# Side-chain swaps in a minibinder against adenosylcobinamide kinase

The surface that this binder covered on adenosylcobinamide kinase was built from strands, their neighboring loops and a stretch of helix. It offered aromatic and aliphatic side chains, interspersed with glutamines and charged groups. All structures and outcomes here were computed by a structure prediction model rather than measured, and real binding may differ.

Target sequence: MHFITGGAFNGKRKWVKNHYAQEHCLWLSAYDGNTLKKQCNEALPEVVVLEGLEEWVNIQIDPAILPDKQCREMMQEIEPWLAWEKADSRRRLVIIGTDISKGIVPANKEERMWRDMTGWLYQRLAAKAERVDLIWYGIEQTIKRERF

Starting binder, 72 residues: GNSASFIAVILEMLEAMDELVADAEPGEIDPEEYAEEMLDYLSRIYDLSEEEQEEVFEIILHLLREYFKKKQ

This is the structural model for those sequences.
């Protein structure tokens, strides 16, 4: 899996589109109302992009549920995508998550929970990823790459 | 030190770099000096291996050099 992160308006979407420009991609964006949960769909292209992981967290956040439980449930929604990728070496799952960290003190409890939950998820995704790229002011920096 | 995921270290590093470049003109900042100072700061908060310290230094240096190169 290829995980891309960086701040808002740092050029993540543009970078990913350019990086996979020669590929047939299914682009699933939280900003367009797509769901994170994988559907039973047999006709997927070899590259699938899940854009807006922080937005799926924001949409699904429930202040009445323990953050750890919600994070684990979201990881369970991602696992079928990871299994799909693993089943064929030509497949590539791409996940884009915006870094929503802001200074030392979050504005309110829900924003703090959102920040904490995305941080927790990004650490787990980075650990599972074969490649992690950071986009900063349009500059790409690979921070993890597994090599054979 | 404080053990943390390497991704968490990198994201904090970026936040500090955003603040730096918001007010800096080209030539006001020596990328190598800043990378040394930032690594020293992060090493006091996080328990970084020698390999991780070298990686953080090189990442800061690369990003700042490329950023100011594009500003010219």
């Amino acid at each position: 899996m290829h995980f891309i992160t960086g701040g808002a308006f740092n050029g993540k979407r543009k970078w990913v589109k350019n990086h996979y420009a020669q590929e047939h991609c299914l682009w699933l964006s939280a900003y367009d109302g797509n769901t994170l949960k994988k559907q039973c769909n047999e006709a997927l292209p070899e590259v699938v992009v899940l854009e807006g992981l922080e937005e799926w967290v924001n949409i699904q956040i429930d202040p009445a549920i323990l953050p750890d439980k919600q994070c684990r449930e979201m990881m369970q929604e991602i696992e079928p995508w990871l299994a799909w990728e693993k089943a064929d070496s030509r497949r590539r799952l791409v996940i884009i998550g915006t870094d929503i960290s802001k200074g030392i003190v979050p504005a309110n409890k829900e924003e703090r929970m959102w920040r904490d939950m995305t941080g927790w998820l990004y650490q787990r995704l980075a650990a599972k990823a074969e490649r992690v790229d950071l986009i900063w002011y349009g500059i790409e920096q690979t921070i993890k790459r597994e090599r054979f | 030190g404080n053990s943390a995921s390497f991704i968490a270290v990198i994201l904090e590093m970026l936040e500090a770099m955003d603040e730096l470049v918001a007010d800096a003109e080209p030539g006001e900042i020596d990328p190598e000096e800043y990378a040394e100072e930032m690594l020293d700061y992060l090493s006091r908060i996080y328990d970084l291996s020698e390999e991780e310290q070298e990686e953080v230094f090189e990442i800061i240096l690369h990003l700042l050099r490329e950023y100011f190169k594009k500003k010219q």

The binder met this surface with two helices. Helix 1 ran from the target's Q123 and A126, past D99, K102, L134 and I143, to the aromatic pair W136 and Y137. Helix 3 shared that pair and also covered the target's I139 and Q141. Each variant carried one swap in the binder and was compared with the working design, the best one found up to that point.

## D18L

The first variant carried D18L. Predicted verdict: a large loss. In helix 1, D18 had accepted a hydrogen bond from the target's W136, whose indole ring carries an NH group. Leucine cannot accept such a bond, which may explain the loss, although the variant could not be placed reliably enough to read its contacts. D18 stayed.

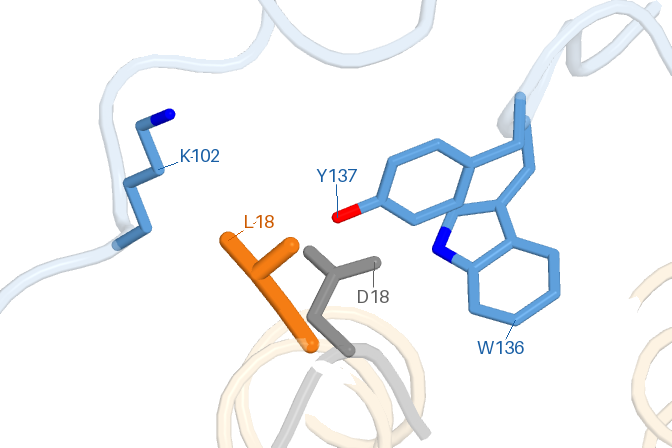
D18L beside target residues K102, W136 and Y137, with the old side chain in gray, the new one in orange and the target's residues in blue. Here and below, any dashes link polar atoms that lie close in one sampled model; the text counts only contacts that most of the models share.

## E15S

The modelled grip of the E15S variant on the target tightened. The glutamate in helix 1 had rested against the target's K102 and hydrogen-bonded to the backbone of G103; serine kept only the K102 contact. Giving up a hydrogen bond thus accompanied a gain, perhaps because holding a long, flexible side chain against this loop cost more than the bond returned. E15S entered the working design.

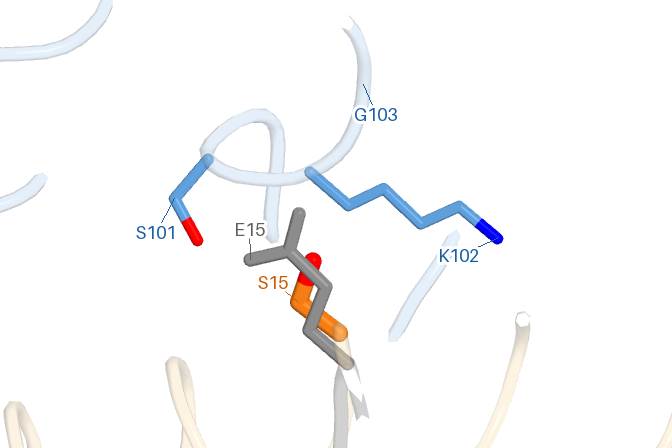
E15S with target residues S101, K102 and G103.

## H62W

H62W was unfavorable for predicted binding. In the working design, H62 of helix 3 formed a hydrogen bond to the backbone of the target's E140. Tryptophan lost that bond and only grazed I139, E140 and Q141, suggesting that the larger ring could not settle against this strand. Histidine was retained.

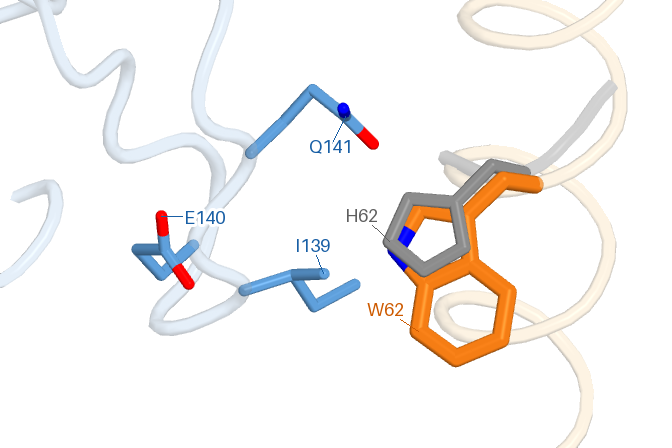
H62W with target residues I139, E140 and Q141.

## S15D

Next came S15D. Computed verdict: neutral. Aspartate lay against the target's K102 just as serine had, and its negative charge brought no evident benefit beside the lysine. Since serine had outperformed glutamate and aspartate matched serine, short length probably mattered more here than charge. The working design kept S15.

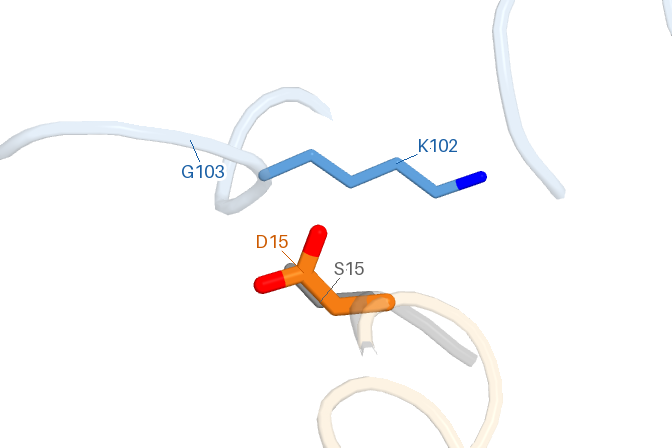
S15D with target residues K102 and G103.

## L11V

With L11V, the predicted grip loosened sharply. Both leucine and valine at this helix 1 position touched the target's D99, so the contacts alone did not explain the loss. Valine is shorter and branches next to the backbone, and it may have filled the space less well or weakened the helix. The swap was dropped.

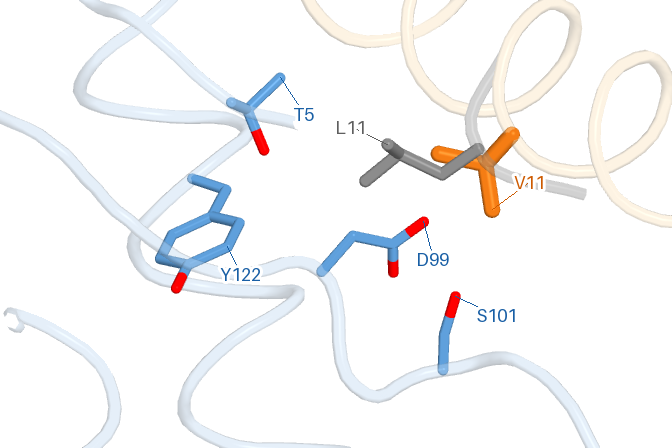
L11V among target residues T5, D99, S101 and Y122.

## Y67L

Y67L was strongly unfavorable for modelled binding. Y67 in helix 3 had leaned on the target's W136 and Y137, and leucine still reached both. The difference may have lain in the quality of the contact, since a broad, flat ring can meet aromatic neighbors in ways that a branched aliphatic group cannot. Y67 remained.

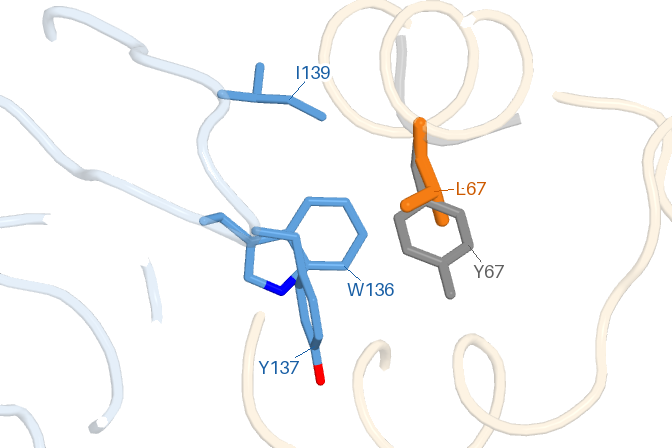
Y67L with target residues W136, Y137 and I139.

## L64R

For L64R, the predicted verdict was a large loss. L64 in helix 3 had only brushed the target's W136, and the arginine variant gave no trustworthy arrangement of the complex. With so little direct contact to lose, one plausible reading is that leucine supported the binder's own helix packing, which a long, charged side chain disturbed. Leucine was kept.

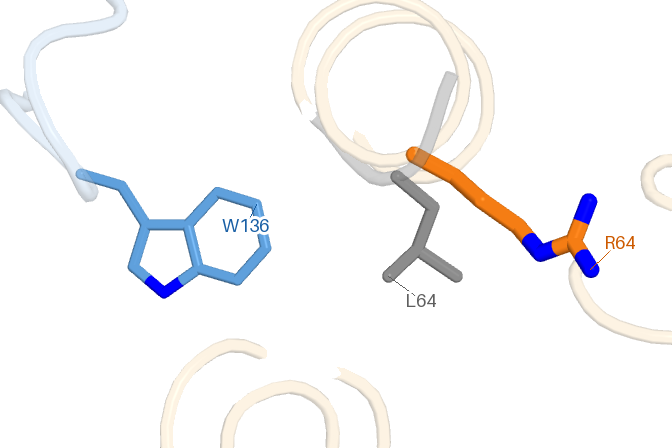
L64R near target residue W136.

## I59Q

The computed grip of the I59Q variant slackened greatly. I59 in helix 3 had sat against the target's Q141, whereas the variant's position on the target was too uncertain to interpret. A polar target residue does not necessarily call for a polar partner: isoleucine may have covered the carbon portion of Q141 while also steadying the binder's fold. I59 stayed.

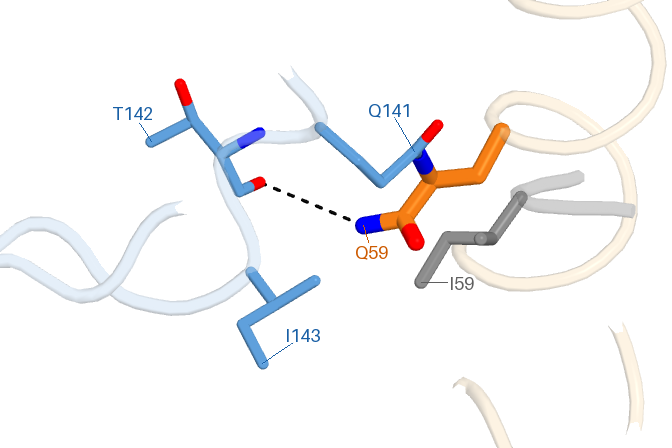
I59Q with target residues Q141, T142 and I143.

## L14T

L14T was strongly favorable for predicted binding. Leucine in helix 1 had nestled against the target's L134 and W136. Threonine preserved both contacts and added a hydrogen bond to the target's K102, while elsewhere the binder's F6 came into contact with the target's I143.

Threonine carries both a methyl group and a hydroxyl, which probably suited this boundary between a hydrophobic patch and a lysine. The smaller side chain may also have let the helix settle differently, as the new F6 contact suggested. L14T joined E15S in the working design.

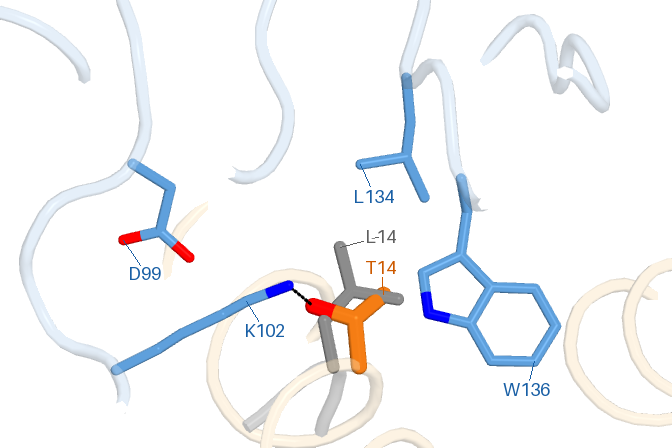
L14T with target residues D99, K102, L134 and W136.

## I7L

I7L followed. Modelled verdict: neutral. Isoleucine in helix 1 had touched Q123 and A126 on the target's helix; leucine kept A126 and traded Q123 for Y122. The two equally sized hydrophobic groups apparently covered this patch about equally well, and I7 was left in place.

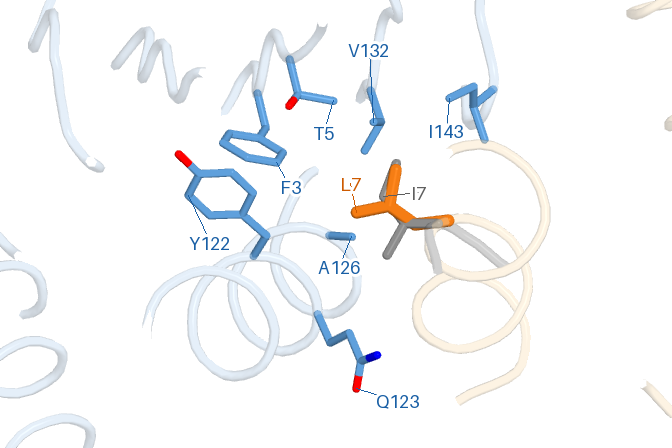
I7L among target residues including Y122, Q123 and A126.

## E66A

The predicted grip of the E66A variant neither tightened nor loosened. Alanine in helix 3 maintained glutamate's contact with the target's I139, so the carboxylate seemed dispensable. New packing appeared between the binder's D18 and the target's K102, and between the binder's H62 and the target's Q141, without a net benefit. The swap was not carried forward.

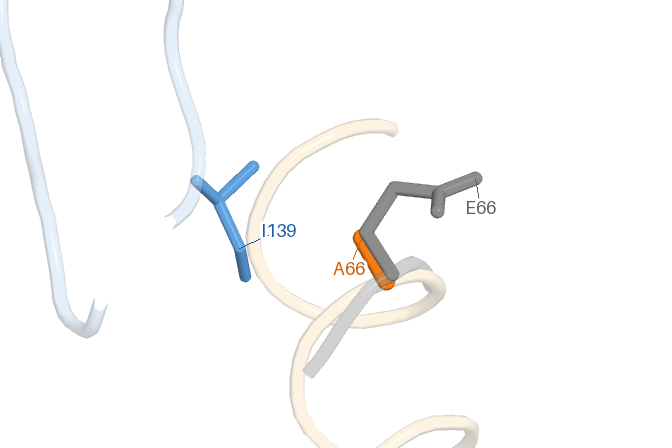
E66A beside target residue I139.

## S3Q

S3Q was neutral for computed binding. Near the start of helix 1, serine and glutamine each lay against the target's K144. The longer polar side chain found no additional partner, which may be why it changed so little. S3 remained.

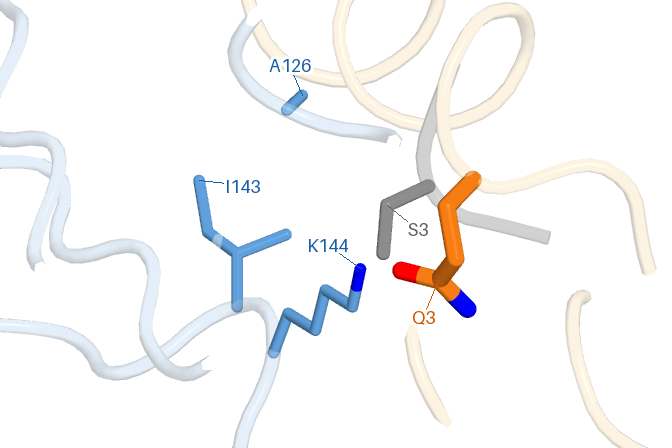
S3Q with target residues A126, I143 and K144.

## E66P

The predicted verdict on E66P was a loss. Proline still met the target's I139, as glutamate had, and the binder's H62 and L64 gained packing against the target's Q141 and W136, respectively. Because alanine had been tolerated here, the missing charge was an unlikely cause. More probably, proline strained helix 3, since it lacks the backbone NH needed for a helical hydrogen bond. E66 was kept.

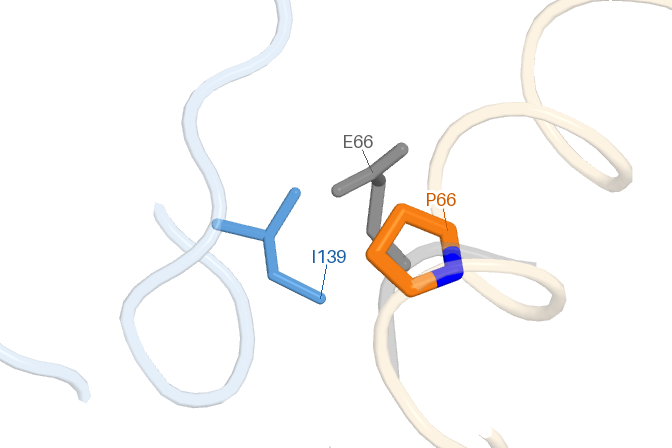
E66P beside target residue I139.

## A4N

The modelled grip was essentially unchanged by A4N. Alanine in helix 1 had touched the target's Q123, while asparagine found no lasting partner on the target. That small contact apparently contributed little, and the working design stayed as it was.

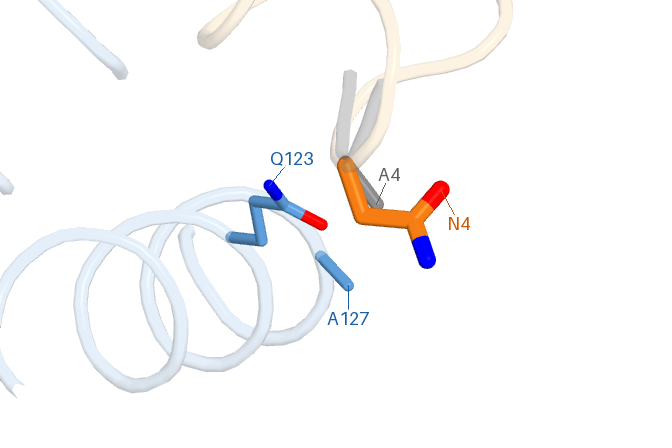
A4N with target residues Q123 and A127.

## A4L

A4L was neutral for predicted binding. Leucine reached the target's A127 in place of alanine's contact with Q123. Small, polar and larger hydrophobic residues had now fared alike, suggesting a permissive position at the rim of the interface. Alanine was retained.

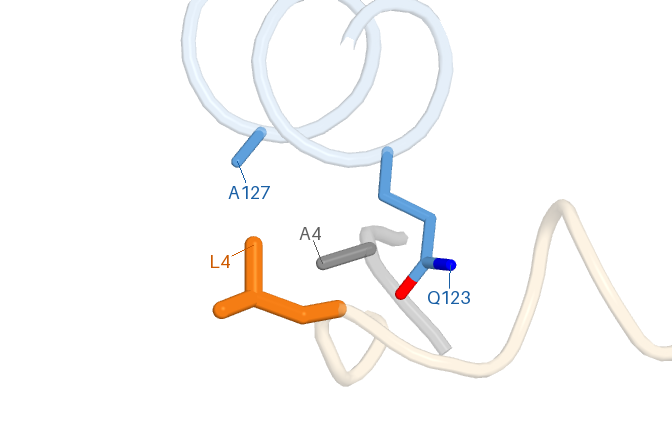
A4L with target residues Q123 and A127.

## I10W

For I10W, the computed verdict was a large loss. Both isoleucine and tryptophan in helix 1 contacted the target's I143, so no lost partner accounted for the result. The bulky indole may have crowded a space that fitted isoleucine, disturbing the seating of the helix. The swap was discarded.

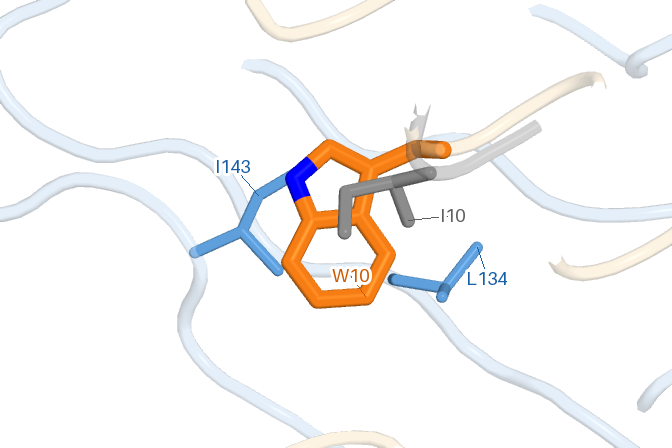
I10W with target residues L134 and I143.

## The final design: L14T and E15S

The best design overall combined L14T and E15S. It was predicted to bind far better than the starting binder, and its interface was modelled with confidence.

Final sequence: GNSASFIAVILEMTSAMDELVADAEPGEIDPEEYAEEMLDYLSRIYDLSEEEQEEVFEIILHLLREYFKKKQ

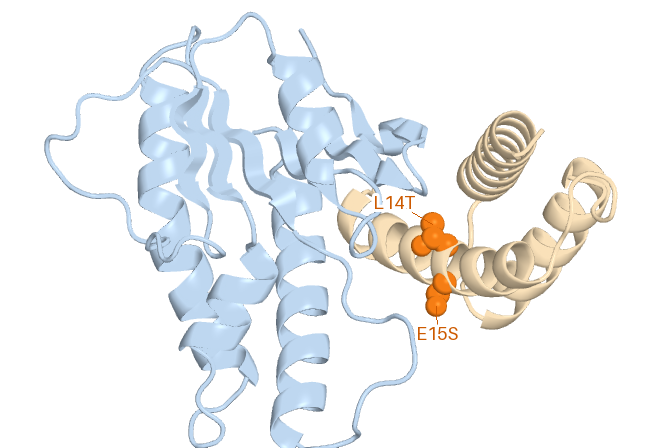
The whole final complex, with the target in pale blue, the binder in pale orange and the side chains changed by L14T and E15S as orange spheres.

## What this target wanted from a binder

The predictions favored hydrophobic cover around the target's W136, combined with well-placed polar groups toward its K102. On binder helix 1, T14 served both purposes, and D18 linked the two target residues through a hydrogen bond to W136 and a salt bridge with K102. Position 15 did best with a short side chain, either serine or aspartate. Medium-sized aliphatic residues suited the earlier turns: isoleucine or leucine at 7, isoleucine at 10 and leucine at 11.

On helix 3, the models preferred hydrophobic I59 and L64, a hydrogen-bonding histidine at 62, and aromatic Y67 against the target's W136 and Y137. The binder's M17, V21, L63 and K70 also bordered that aromatic pair, but their preferences were not tested. Positions 3 and 4 tolerated the swaps tried, and position 66 accepted alanine.

The predictions argued against replacing the polar group at binder position 18 with leucine, putting tryptophan at 10 or 62, trimming the side chains at 11 or 67, introducing polar or charged residues at 59 or 64, and placing proline at 66.